User: The target is the sarcoplasmic reticulum histidine-rich calcium-binding protein from Streptomyces.

Target sequence: MRIRATVAAVTGALALSALAVPAAQADGGFGDTRITKVVVDGDNKVSVGISSPKTITVSVTATDDSGILGAEEFSLEGPDYGYFSTGKPTCKASSSTTSTCTASVLVDPKVDMLSNANAGTWYVSAWIDAKDDDYIWKDKAGSFQFQRASQLTVNASPEPVKKGRTITVTGKLSRANWETLKYAGYTNQSVNLQFRKKDSNTYSTLKTIKSNSTGNLSTTVTASTDGYFRYSFAGTTTTPAINAAGDFVDVQ

Starting nanobody, numbered sequentially along the chain: QVKLEESGGGLVQAGGSLRLSCAASERLPDTYFVAWFRQAPGAEREFVAVIKLRGGKTYYADSVKGRFTISRDNAKVTVYLQMNNLKREDTAVYFCAVKTTNGVLGKEEGYDYWGQGTQVTVSS

Expert: All structures and binding outcomes here are predicted from models of the complex, not measured.

User: The first variant is N102Q/G106P, in the binder's CDR3. Asn102 lies against the target's Phe84 and Ser85 and hydrogen-bonds to the Ser85 backbone, while Gly106 grazes target Tyr81. How does it fare?

Expert: It ranks worse, so the starting sequence remains the working design. The binder shifts, Gln102 bonds to the backbone of target Leu106 instead, and Pro106 rests on Tyr81. The longer amide or the rigid proline may disturb the loop's fit.

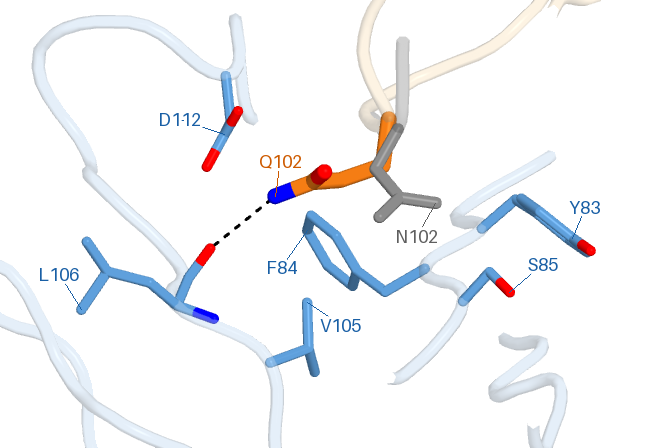
N102Q near target Phe84, Ser85 and Leu106, with the old side chain gray, the new one orange and target residues blue. The close-ups each come from a single predicted structure, whose polar contacts are dashed; some don't hold up in repeat predictions, and the text doesn't count them.

User: What about G55H? Gly55, in CDR2, has no lasting contact with the target.

Expert: This ranks better and becomes the working design. In an adjusted pose, His55 hydrogen-bonds to target Glu72 and leans on Trp127. A ring that is both polar and aromatic plausibly suits these neighbors.

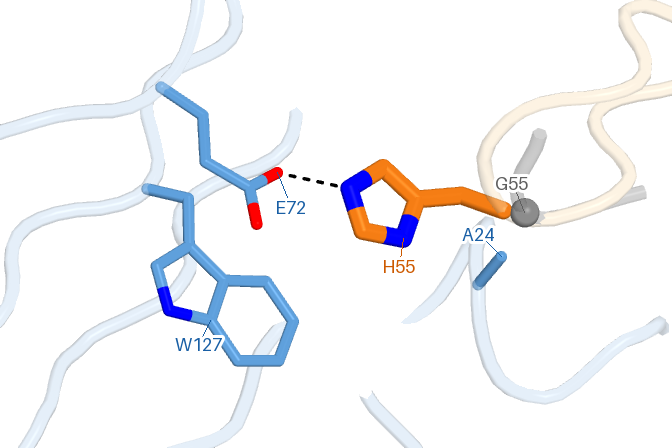
G55H with target Ala24, Glu72 and Trp127.

User: And G110I, where the CDR3 glycine only brushes target Met113?

Expert: A much weaker binder is expected, so Gly110 stays. Ile110 does press against Met113, but the nanobody moves. Despite new CDR2 contacts, the bonds from His55 to target Glu72 and from Thr58 to target Gln25 disappear. The loop may need glycine's small size or flexibility.

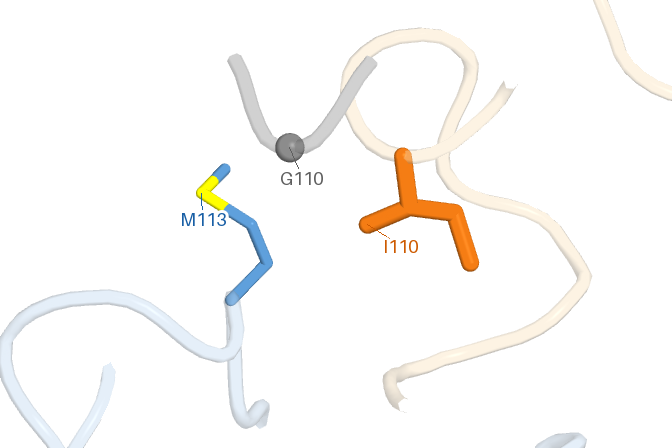
G110I beside target Met113.

User: Next is G56F/Y59L, in CDR2. Gly56 skims target Pro22, and Tyr59 lies against target Glu77 and hydrogen-bonds to it.

Expert: It ranks about the same and is not adopted. With the binder repositioned, Phe56 meets target Met1 and Leu59 meets Tyr81, while His55 leaves Glu72 and Trp127. New hydrophobic contacts may offset the lost ones.

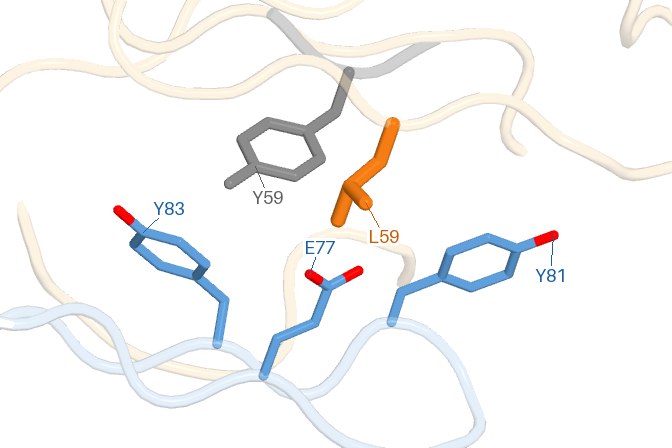
Y59L among target Glu77, Tyr81 and Tyr83.

User: What does K107T do? Lys107, in CDR3, hydrogen-bonds to the backbone of target Met113.

Expert: It ranks far worse, and lysine is kept. Thr107 finds no stable partner, the binder resettles, and the His55 and Thr58 hydrogen bonds go too. Threonine is probably too short to anchor this part of the loop.

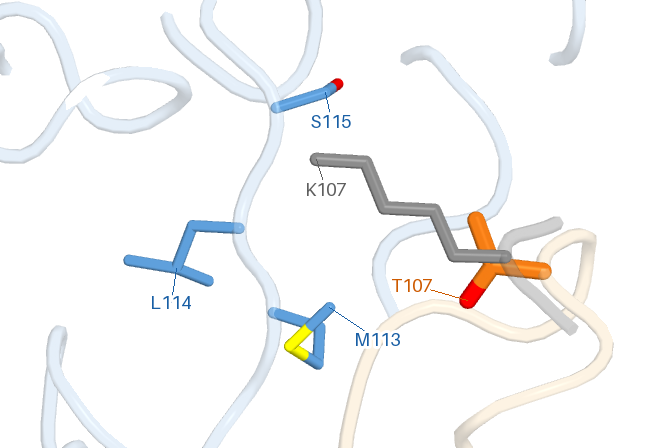
K107T near target Met113, Leu114 and Ser115.

User: How about K52R/H55P, in CDR2? Lys52 hydrogen-bonds to target Tyr83, and His55 engages Glu72 and Trp127.

Expert: The pair is expected to be a stronger binder, and both substitutions enter the working design. Arg52 lies against Tyr83 and hydrogen-bonds to target Ser85. Pro55 has no persistent contact, but the binder's Arg54 gains a salt bridge to Glu72. Arginine's flat, hydrogen-bonding tip may suit the tyrosine and its surroundings, though this variant cannot apportion credit.

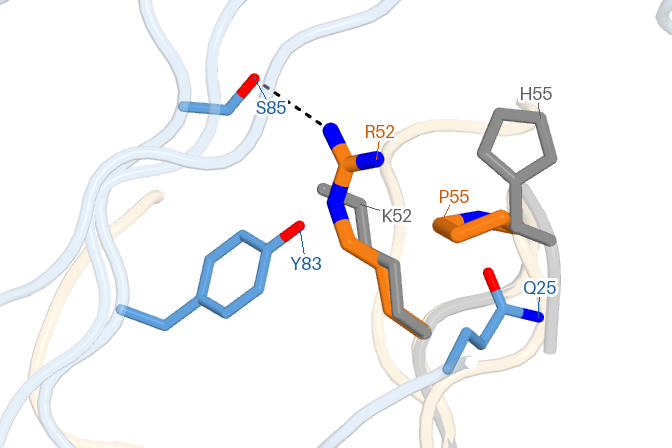
K52R/H55P with target Gln25, Tyr83 and Ser85, the old binder laid onto the new pose.

User: Then E109Y? Glu109, in CDR3, rests against target Met113.

Expert: That ranks far worse and is dropped. Tyr109 still touches Met113, but the binder is displaced, Lys107 loses its bond to that residue's backbone, and Leu105 slips off target Tyr81. The ring may be too bulky here.

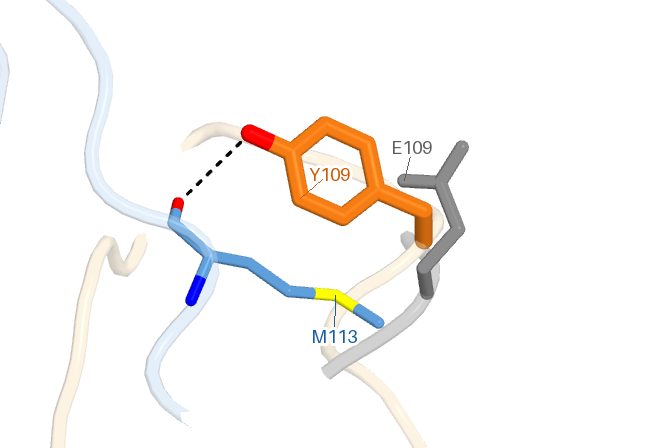
E109Y beside target Met113.

User: Consider P55H/E109Q. Pro55 has no regular partner, and Glu109 touches target Met113.

Expert: The ranking is essentially unchanged, and so is the working design. Gln109 keeps the Met113 contact, and His55 regains Glu72 and Trp127 in a shifted pose. However, Arg52 lets go of Ser85 and Arg54 of Glu72, so the gains and losses may cancel.

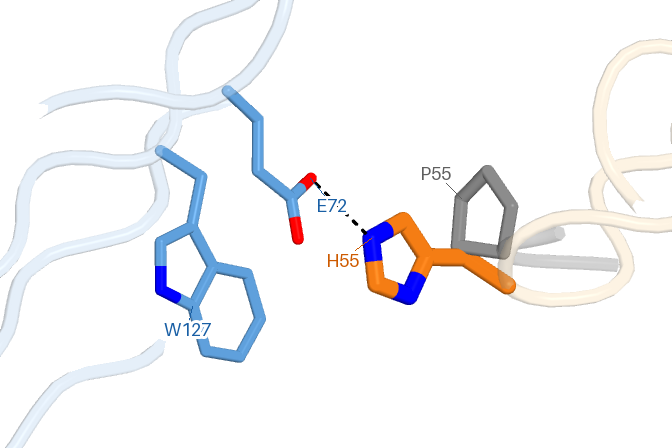
P55H with target Glu72 and Trp127, the old binder laid onto the new pose.

User: What of F33Y/E109Q? Phe33, in CDR1, sits against target Tyr83, and Glu109 against Met113.

Expert: This is expected to be a much weaker binder and is not kept. Both new residues retain those partners, but Leu105 loses contact with target Tyr81. The added hydroxyl at 33 may be poorly accommodated, though the contacts show little to explain so large a drop.

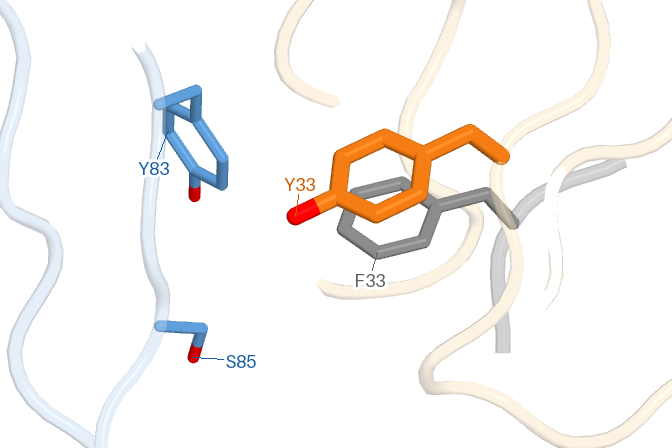
F33Y near target Tyr83 and Ser85.

User: And E109Q alone, at that same contact with Met113?

Expert: It ranks about level, so Glu109 stays. Gln109 touches Met113 just as glutamate does, suggesting that shape matters more than charge. This also points to F33Y as the cause of the previous drop.

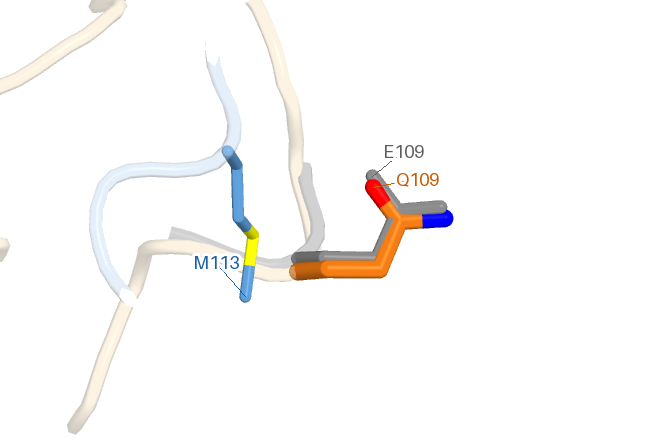
E109Q beside target Met113.

User: How does F33Y/G106V do? Phe33 contacts target Tyr83, and Gly106 lightly touches Tyr81.

Expert: It ranks far worse and is set aside. The prediction yields no reliable binding arrangement, so there are no new contacts to interpret. Tyr33 is already suspect, which leaves valine's own effect unknown.

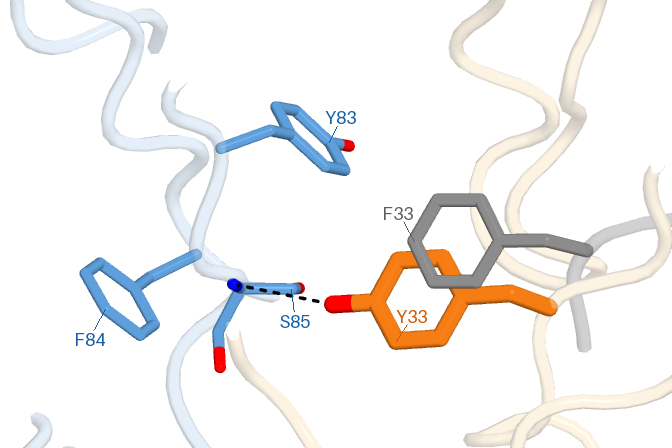
F33Y with target Tyr83, Phe84 and Ser85.

User: What happens with R52K? Arg52 lies against target Tyr83 and bonds to Ser85.

Expert: The variant ranks far worse, so arginine remains. The binder moves, and Lys52 touches Tyr83 without the Ser85 bond. Arginine's broader tip probably holds this region better than lysine's amine. With Pro55 still present, this suggests that K52R drove the earlier paired gain.

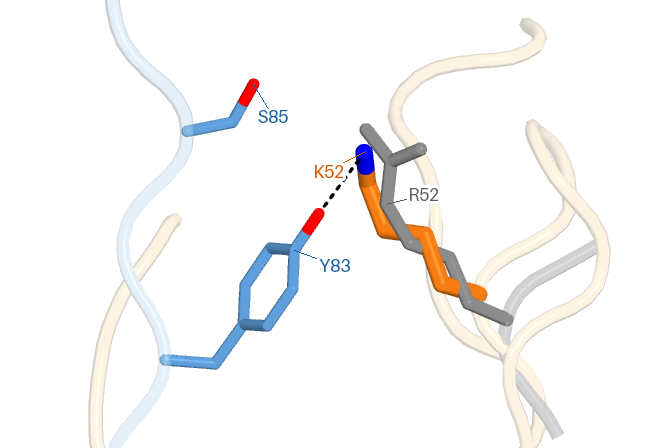
R52K with target Tyr83 and Ser85.

User: What about P55H/G106A? Pro55 makes no sustained contact, and Gly106 just grazes target Tyr81.

Expert: It ranks better and becomes the working design. His55 again engages Glu72 and Trp127, although Arg52 loses Ser85 and Arg54 loses Glu72. Ala106 and the binder's Val104 both settle against Tyr81, and Lys107 adds a hydrogen bond to target Ser115. Since P55H brought no gain alongside the neutral E109Q, alanine is the likelier contributor, perhaps by filling a small gap, but it is not tested alone.

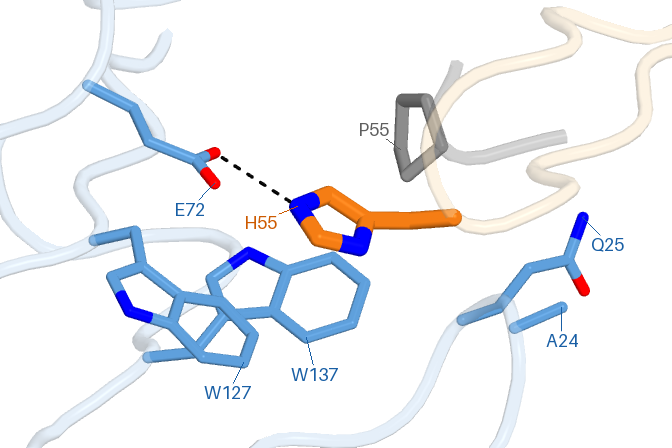
P55H with target Ala24, Gln25, Glu72, Trp127 and Trp137.

User: Next is G103Y/G110K, in CDR3. Gly103 pairs backbone to backbone with target Tyr83, and Gly110 brushes Met113.

Expert: Much weaker binding is expected, so both glycines stay. In an altered pose, Tyr103 meets target Asp112 and the backbone pairing is gone. Lys110 touches Met113 and bonds to the backbone of target Val111, but Val104 leaves target Leu114 and Lys107 loses its Met113 bond. Either larger side chain could be distorting the loop.

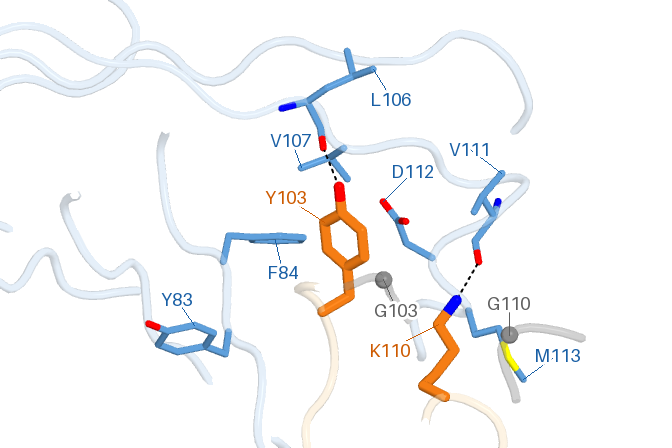
G103Y/G110K near target Tyr83, Val111, Asp112 and Met113.

User: And K57Y? Lys57, in CDR2, lies along target Gln25 and Glu77 and forms salt bridges with Glu77 and Asp139.

Expert: It ranks far worse and is not carried forward. Tyr57 rests against target Ala24 and Trp137, the salt bridges vanish, and His55 loses Glu72 and Trp127. A neutral ring likely cannot replace a positive charge beside these acidic residues.

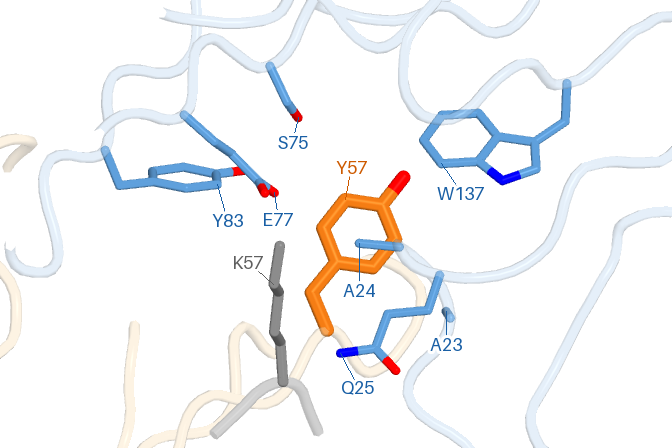
K57Y among target Ala24, Gln25, Glu77 and Trp137.

User: Which design is best overall?

Expert: The one carrying K52R/G55H/G106A. It ranks far better than the start, and its interface is predicted with confidence.

Final sequence: QVKLEESGGGLVQAGGSLRLSCAASERLPDTYFVAWFRQAPGAEREFVAVIRLRHGKTYYADSVKGRFTISRDNAKVTVYLQMNNLKREDTAVYFCAVKTTNGVLAKEEGYDYWGQGTQVTVSS

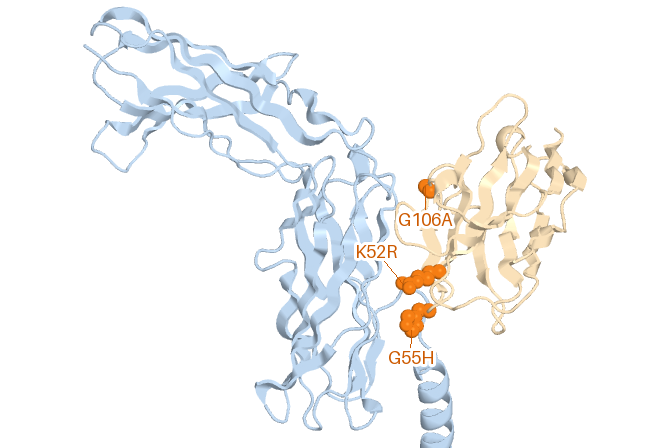
The final complex, with the target pale blue, the binder pale orange and side chains that differ from the start as orange spheres.

User: What does this target want from a binder?

Expert: The predictions favor a close fit around the target's Tyr81 and Tyr83. The binder's Leu105 and Gly103 pair with their backbones. Phe47, Tyr59, Val104 and a small alanine at 106 gather around Tyr81, while Phe33 and Arg52 meet Tyr83, with arginine preferred over lysine.

For the target's acidic residues, they favor positive or hydrogen-bonding side chains: Lys57 for Glu77 and Asp139, Arg54 for Glu73, and His55 for Glu72, although proline is also tolerated at 55. Near target Met113, they favor a long lysine at 107, glutamate or glutamine at 109, and glycine at 110.

They disfavor tyrosine at 33, 57 or 109, shortening Lys107, and adding bulk at 110 or at 103 and 110 together. New contacts tend not to help when they displace those already holding the loops in place.